The target is a thioesterase from Actinomycetes.

Target sequence: MSETTQIKRARRQRPTLPTLAELDELGAVVTMPAPPEWEDLNGHVNVTHHYGFHFKILHKSFQNLGIDGDYINQHQLSTFTVEQHLSFNSEVLIGQEVSGHFRLLDRNSKLLHGICFMANRETGQIASVIEFIEAHVDLKTRRTAGWHPDLAEIVDGVLTKHRQLSWEAPLSGSMGLH

Starting antibody Fv, with each chain numbered sequentially: VH: QVQLVQSGAEVKKPGASVKVSCKASGYTLTDDSMSWVRQAPGQGLEWMGVIFKGGYPKYAQKLQGRVTMTTDTSTSTAYMELRSLRSDDTAVYYCARQRSFSMAVWGQGTTVTVSS VL: DIQMTQSPSSLSASVGDRVTITCRASEDVYNFFSWYQQKPGKAPKLLIYAASKLETGVPSRFSGSGSGTDFTLTISSLQPEDFATYYCQQVYRPYTFGQGTKLEIK

Folding the sequences together gives this model.
Amino acid sequence: MSETTQIKRARRQRPTLPTLAELDELGAVVTMPAPPEWEDLNGHVNVTHHYGFHFKILHKSFQNLGIDGDYINQHQLSTFTVEQHLSFNSEVLIGQEVSGHFRLLDRNSKLLHGICFMANRETGQIASVIEFIEAHVDLKTRRTAGWHPDLAEIVDGVLTKHRQLSWEAPLSGSMGLH
Amino acid sequence: QVQLVQSGAEVKKPGASVKVSCKASGYTLTDDSMSWVRQAPGQGLEWMGVIFKGGYPKYAQKLQGRVTMTTDTSTSTAYMELRSLRSDDTAVYYCARQRSFSMAVWGQGTTVTVSS
Amino acid sequence: DIQMTQSPSSLSASVGDRVTITCRASEDVYNFFSWYQQKPGKAPKLLIYAASKLETGVPSRFSGSGSGTDFTLTISSLQPEDFATYYCQQVYRPYTFGQGTKLEIK
Repeated sequence: MSETTQIKRARRQRPTLPTLAELDELGAVVTMPAPPEWEDLNGHVNVTHHYGFHFKILHKSFQNLGIDGDYINQHQLSTFTVEQHLSFNSEVLIGQEVSGHFRLLDRNSKLLHGICFMANRETGQIASVIEFIEAHVDLKTRRTAGWHPDLAEIVDGVLTKHRQLSWEAPLSGSMGLH
Repeated sequence: QVQLVQSGAEVKKPGASVKVSCKASGYTLTDDSMSWVRQAPGQGLEWMGVIFKGGYPKYAQKLQGRVTMTTDTSTSTAYMELRSLRSDDTAVYYCARQRSFSMAVWGQGTTVTVSS
Repeated sequence: DIQMTQSPSSLSASVGDRVTITCRASEDVYNFFSWYQQKPGKAPKLLIYAASKLETGVPSRFSGSGSGTDFTLTISSLQPEDFATYYCQQVYRPYTFGQGTKLEIK
């Protein structure tokens, strides 16, 4: 009796999460203990604060690339989120140390594709992951705009470094740039 | 109060190198990019290059291969080294802190004289 | 490189005059553009950033206008301390200064 070939669901295979050692090749953009105000009714960090922590990672990372308050205020150029995929993989308890990590995946003339990790330093597990697409936007027209050439060059330098990592980013399979 | 204080005047012979320092106070050196600008006697301003706050340098094309810009965060000091000096490298050399590309704070200048 | 052409190269004016200096870029630099003042023996001083924004501590008689390729620095009522050389700069690709405009007392 032969086994029937099963058609996989449209959903792609679950990606392998990096280890803390692999994440540390990126370095951390933020590290902090989970503060008491993040607690849900179960004594765990609430899912909205996972999201808030990922926003902190993204904000700090964009500042490091040069998209900061001065850039936005002086030139009326910023980024808008186009798409995100958030997955939750393990819990964080109040007081546990978490670190945030940022990996660029791709860019084109107006869009940035990346992935952020919230790691639990106490347990060694990846608590949550956001894959994202951000658009570079002219705030006066509220339409996409091309990168300043220096920003594009900086982003390409970071991409080169991140593409040399030995581990594959745990992609959702649902987004990318064309 | 943000300040940039540069090293003192230098006299060099053709073929030598010079390394000008720029010590920052009143801010964290790596929070902003640092440009270097020079001015030959009686001439206008010439942009030489920048070291971006992430440590990535970009040099003016005409100086590519002769210039190196670095930072030392432990001493809050930026450096510009110009090699294979020629007489037309005689100038005042400035460091300038960038805020989103504008050069908001300038050092006092370092005179470099190249003569035989 | 983007060339920046200032006009005029030099200018004589009297205290109280309205002074206009122009700068033209060879390519679109949007508002990635600044004006500087330099007095003899001194480092340049930022006056205007992002084409039209006044740097902190710069007198309100200074104003900047324009975007893209054509930019103007205006001094509405010239003061004795305004006699200096003025430089424009684009900071879009890569950075270049104009040749300077020397403003002298008439």

All structures and binding outcomes here are computer predictions, and none has been measured.

Q: What happens on changing heavy lysine 58 to tyrosine and heavy phenylalanine 101 to isoleucine?

A: The variant comes out far behind the starting design, our first reference, in the prediction. Heavy Lys58 forms salt bridges with target Asp150 and Glu153, while heavy Phe101 rests against target Tyr71, His148 and Asp150. With the charge and that ring gone, no reliable pose emerges. Either loss could be responsible.

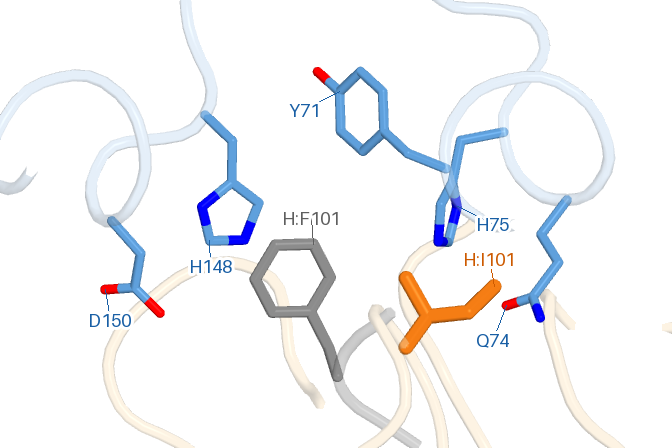
Heavy phenylalanine 101 to isoleucine, overlaid on the earlier pose near target Tyr71, His148 and Asp150, with the old side chain gray, the new one orange and target residues blue. The close-ups each come from a single predicted structure, whose polar contacts are dashed; only those that persist from model to model count as bonds in the text.

Q: What about light phenylalanine 32 to tyrosine with light tyrosine 92 to arginine?

A: The pair is predicted to diminish binding sharply. Light Phe32 sits against target Tyr71, His75, Leu77 and His148. Light Tyr92 lies against target His148 and Pro149 and hydrogen-bonds to His148 through its backbone. The new hydroxyl or charge may suit this ring-rich patch poorly, but the variant's placement is too uncertain to tell.

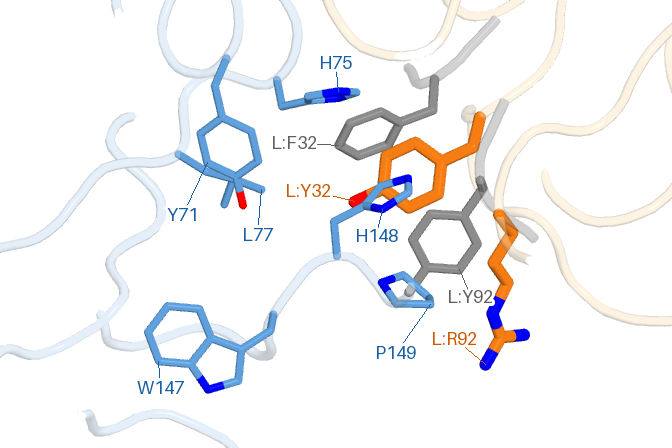
Light phenylalanine 32 to tyrosine and tyrosine 92 to arginine, near target Tyr71, His75, His148 and Pro149.

Q: How does heavy lysine 58 to arginine fare alongside light phenylalanine 32 to isoleucine?

A: It falls well behind in the prediction, with no dependable docking. Arginine keeps the charge facing target Asp150 and Glu153 but is bulkier, and isoleucine lacks a flat face for the target's rings. Shape may matter at either site.

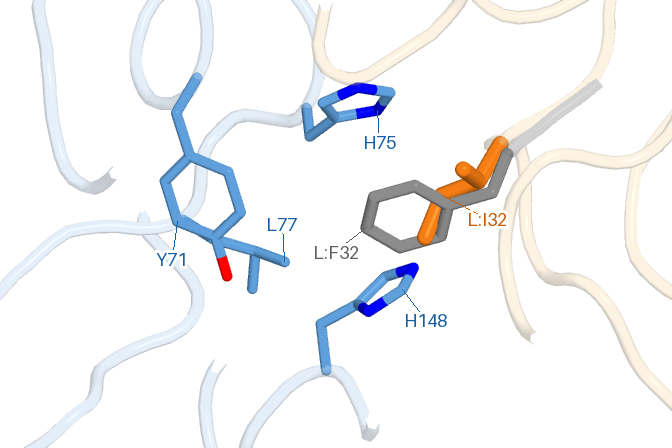
Light phenylalanine 32 to isoleucine, overlaid on the earlier pose near target Tyr71, His75, Leu77 and His148.

Q: And light tyrosine 49 to tryptophan with light arginine 93 to tyrosine?

A: Predicted binding is greatly diminished. Light Tyr49, a framework residue, leans on target Gln74, and light Arg93 only grazes target Pro149. Tryptophan might crowd its site, though the unsettled pose leaves the cause open.

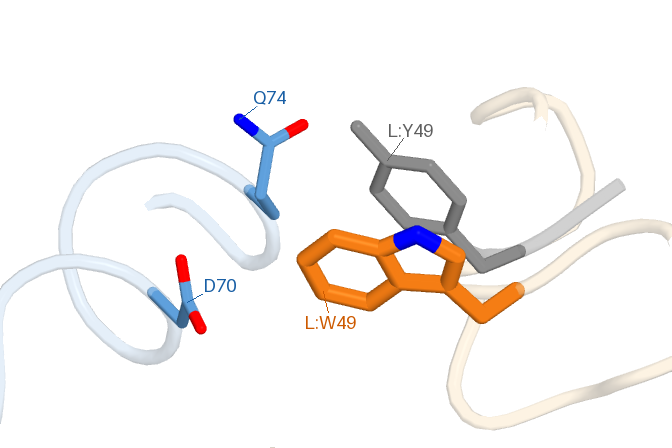
Light tyrosine 49 to tryptophan, near target Asp70 and Gln74.

Q: What does heavy serine 100 to lysine do?

A: This substitution puts the variant far behind in the prediction. Heavy Ser100 nestles against target Asp70. Lysine could in principle pair with that acid, yet the complex loses any convincing arrangement, suggesting too little room for a long side chain.

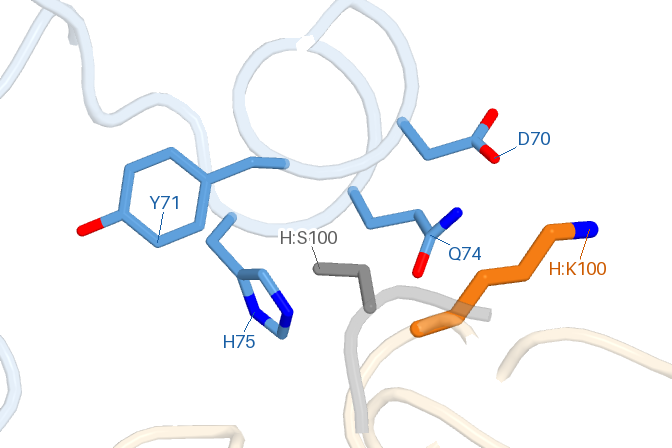
Heavy serine 100 to lysine, near target Asp70, Tyr71, Gln74 and His75.

Q: Next door, what comes of heavy arginine 99 to tyrosine?

A: It is predicted to diminish binding. Heavy Arg99 just brushes target Asp70 and Gln74, whereas tyrosine presses against Asp70 and hydrogen-bonds to it. Light Arg93 also settles against target Pro149. These gains do not explain the result, though losing a positive charge near an acid might.

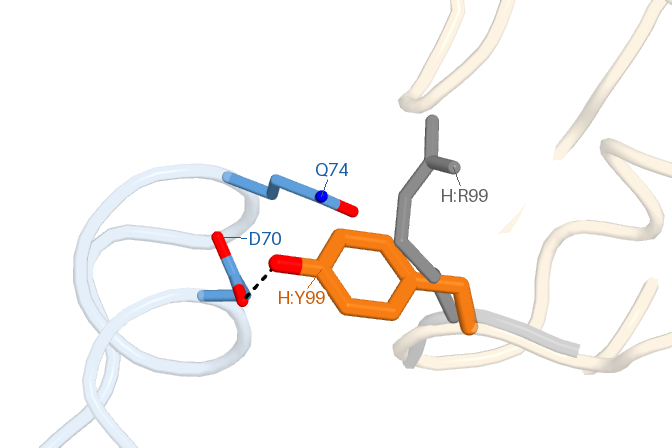
Heavy arginine 99 to tyrosine, near target Asp70 and Gln74.

Q: How does heavy glycine 54 to isoleucine turn out?

A: It comes out ahead in the prediction and becomes the reference. Glycine makes no lasting contact, but isoleucine reaches target Asn64 and Ile154, and neighboring heavy Lys53 now touches Asn64 too. The branched, nonpolar side chain probably fills vacant space beside these target helices.

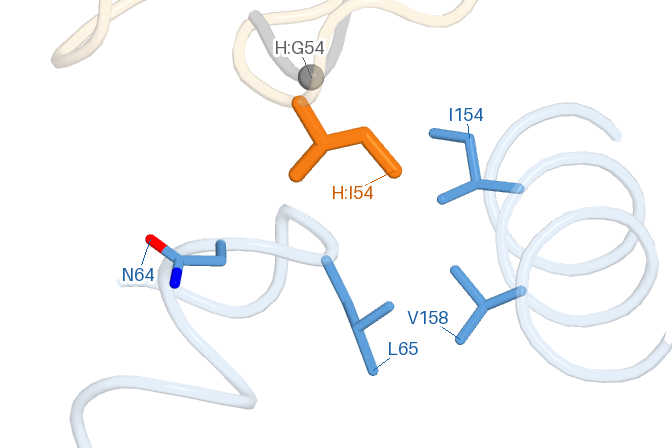
Heavy glycine 54 to isoleucine, near target Asn64, Leu65, Ile154 and Val158.

Q: What follows from light phenylalanine 32 to leucine plus light tyrosine 95 to asparagine?

A: Together they are predicted to diminish binding heavily, and no clear pose remains. Leucine removes the ring facing target His75 and His148, while asparagine may be too short to reproduce light Tyr95's hydrogen bond to target Asp150.

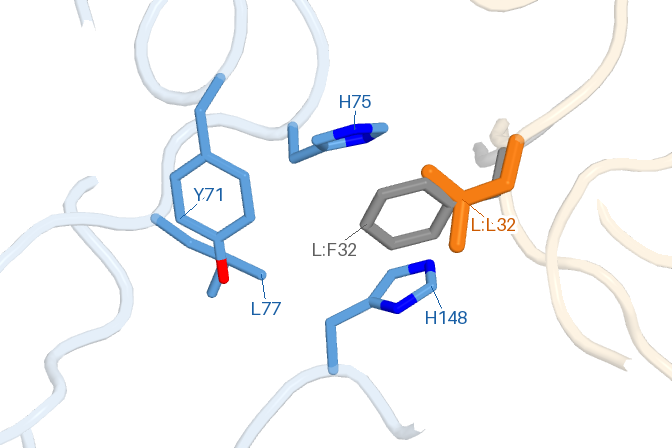
Light phenylalanine 32 to leucine, near target Tyr71, His75, Leu77 and His148.

Q: What about light tyrosine 92 to isoleucine and light arginine 93 to serine?

A: The variant lands behind the reference in the prediction. Light Ile92 still touches target His148 and Pro149 but loses the backbone hydrogen bond to His148. Light Ser93 gains hydrogen bonds to target Asp150, and heavy Ser100 bonds to target His75. Meanwhile, heavy Lys58 loses its salt bridge to Asp150, and light Phe32 leaves target Tyr71. The new bonds apparently fail to repay the losses.

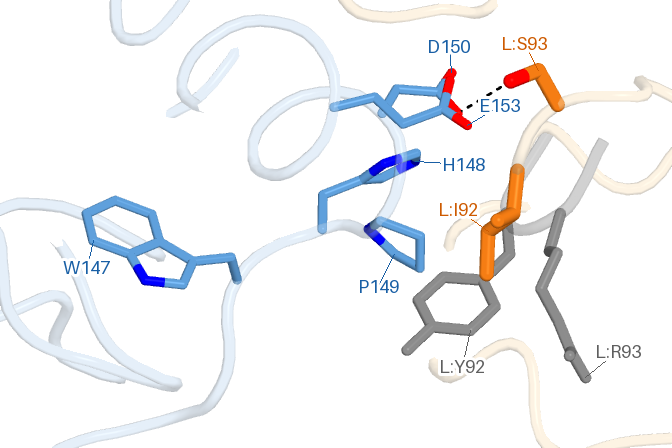
Light tyrosine 92 to isoleucine and arginine 93 to serine, near target His148, Pro149 and Asp150.

Q: How do heavy phenylalanine 101 to arginine and light tyrosine 92 to tryptophan perform?

A: They leave the variant far behind in the prediction, without a trustworthy pose. Both original rings contact target His148. Putting a charge at one position and a larger ring at the other may disrupt that fit.

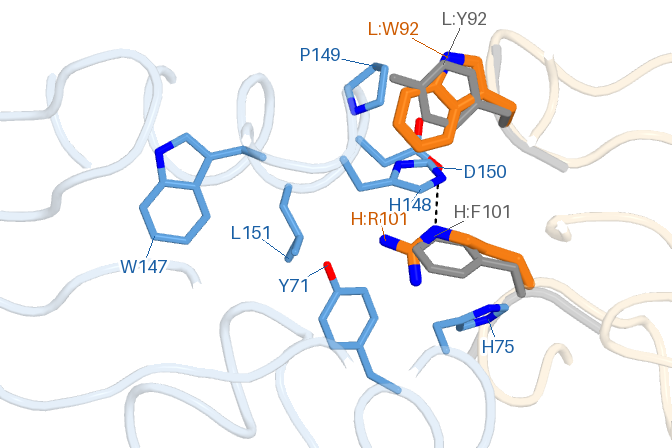
Heavy phenylalanine 101 to arginine and light tyrosine 92 to tryptophan, near target Tyr71, His148, Pro149 and Asp150.

Q: What is the effect of light asparagine 31 to aspartate with light tyrosine 95 to arginine?

A: The pair is predicted to boost binding, and both substitutions enter the reference. Light Asp31 keeps the hydrogen bond to target His75 and lies against its side, but gives up the bond to target Gln74's backbone. Light Arg95 replaces a hydrogen bond to target Asp150 with a salt bridge. Heavy Phe101 gains contact with His75, while light Phe32 loses target Tyr71. Either new charge could be helping.

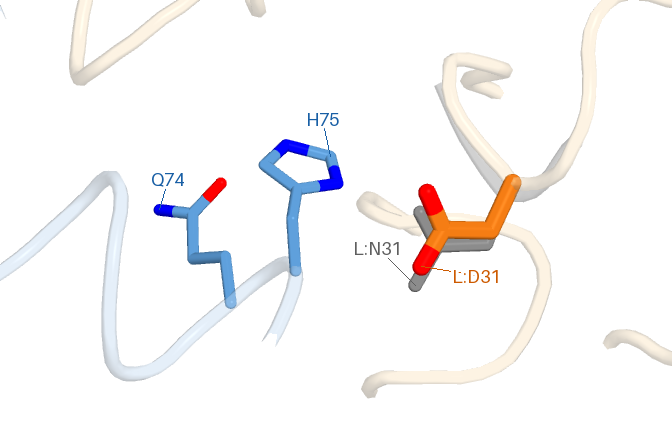
Light asparagine 31 to aspartate, near target Gln74 and His75.

Q: What happens with light valine 91 to threonine and light arginine 95 to tyrosine?

A: This variant comes out ahead in the prediction and takes over as the reference. Light Thr91 keeps the backbone hydrogen bond to target His148, and the restored light Tyr95 trades the salt bridge with target Asp150 for a hydrogen bond. Heavy Ile54 loses contact with target Ile154, and heavy Phe101 with target His75. The contacts do not account for the gain, but the salt bridge is evidently dispensable.

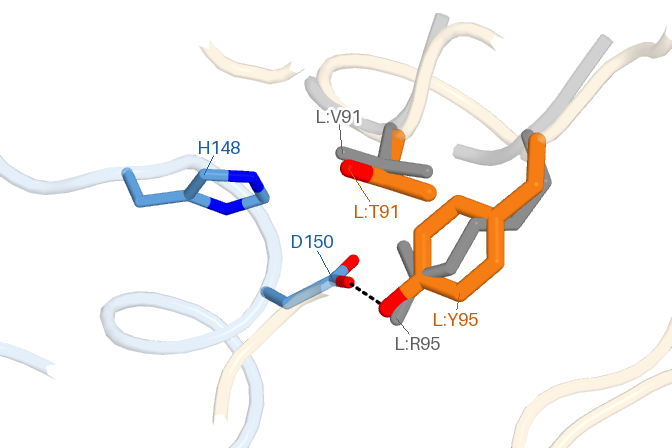
Light valine 91 to threonine and arginine 95 to tyrosine, near target His148 and Asp150.

Q: And heavy lysine 58 to asparagine with light tyrosine 95 to glycine?

A: A steep drop in binding is predicted. Heavy Asn58 scarcely reaches target Asp150 and Glu153, where lysine made salt bridges, and light Gly95 offers nothing in place of the bond to Asp150. Heavy Tyr56 also loses its hydrogen bond to Glu153. Although heavy Ile54 regains target Ile154 and heavy Ser100 bonds to target His75, stripping the acids of partners probably costs more.

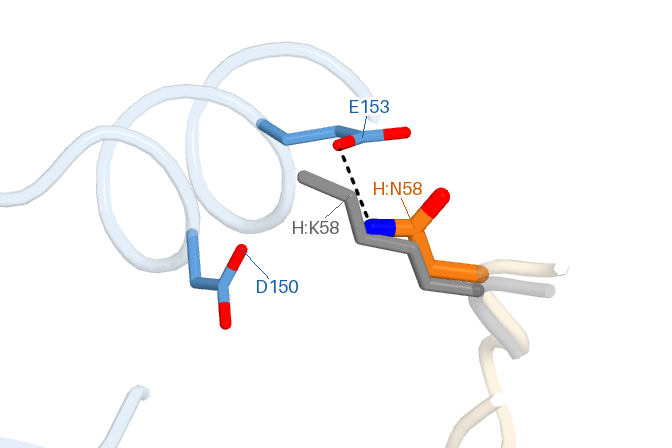
Heavy lysine 58 to asparagine, near target Asp150 and Glu153.

Q: What results from heavy serine 100 to methionine and light phenylalanine 32 to serine?

A: The prediction places the variant far behind, with no settled pose. Methionine, like lysine earlier, may be too long beside target Asp70, and serine removes the ring resting on target His75 and His148. Their effects cannot be separated.

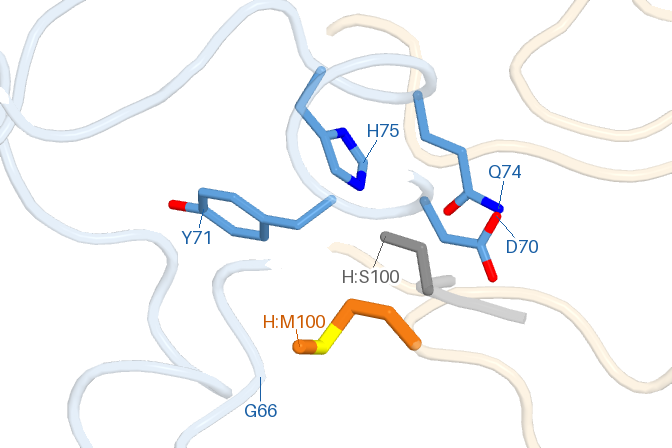
Heavy serine 100 to methionine, near target Asp70, Tyr71, Gln74 and His75.

The best design carries heavy glycine 54 to isoleucine, light asparagine 31 to aspartate and light valine 91 to threonine. It comes out far ahead of the start in the prediction, with a confidently modelled interface.

Final sequence: VH: QVQLVQSGAEVKKPGASVKVSCKASGYTLTDDSMSWVRQAPGQGLEWMGVIFKIGYPKYAQKLQGRVTMTTDTSTSTAYMELRSLRSDDTAVYYCARQRSFSMAVWGQGTTVTVSS VL: DIQMTQSPSSLSASVGDRVTITCRASEDVYDFFSWYQQKPGKAPKLLIYAASKLETGVPSRFSGSGSGTDFTLTISSLQPEDFATYYCQQTYRPYTFGQGTKLEIK

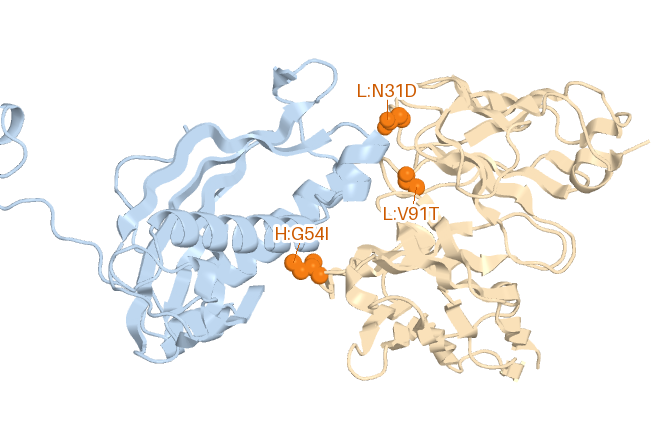
The final complex, with the target pale blue, the binder pale orange and side chains that differ from the start as orange spheres.

For this target, the predictions favor aromatic rings around its His148, supplied by heavy Phe101, light Phe32 and light Tyr92, with backbone hydrogen bonds from light 91 and 92. Target Asp150 and Glu153 suit long side chains with positive charges or hydrogen-bond donors: heavy Lys58, heavy Tyr56 and light Tyr95. Heavy Lys53 pairs with target Asp68, and light Tyr49 helps cover target Gln74.

Isoleucine at heavy 54, against target Asn64, is the only gain isolated to one substitution. Light Asp31, beside target His75, and light Thr91 are favored as a pair.

Near target Asp70, the predictions favor keeping heavy 100 small and heavy 99 an arginine. They discourage replacing the rings around His148 or shortening the partners of Asp150, although that evidence comes from paired substitutions.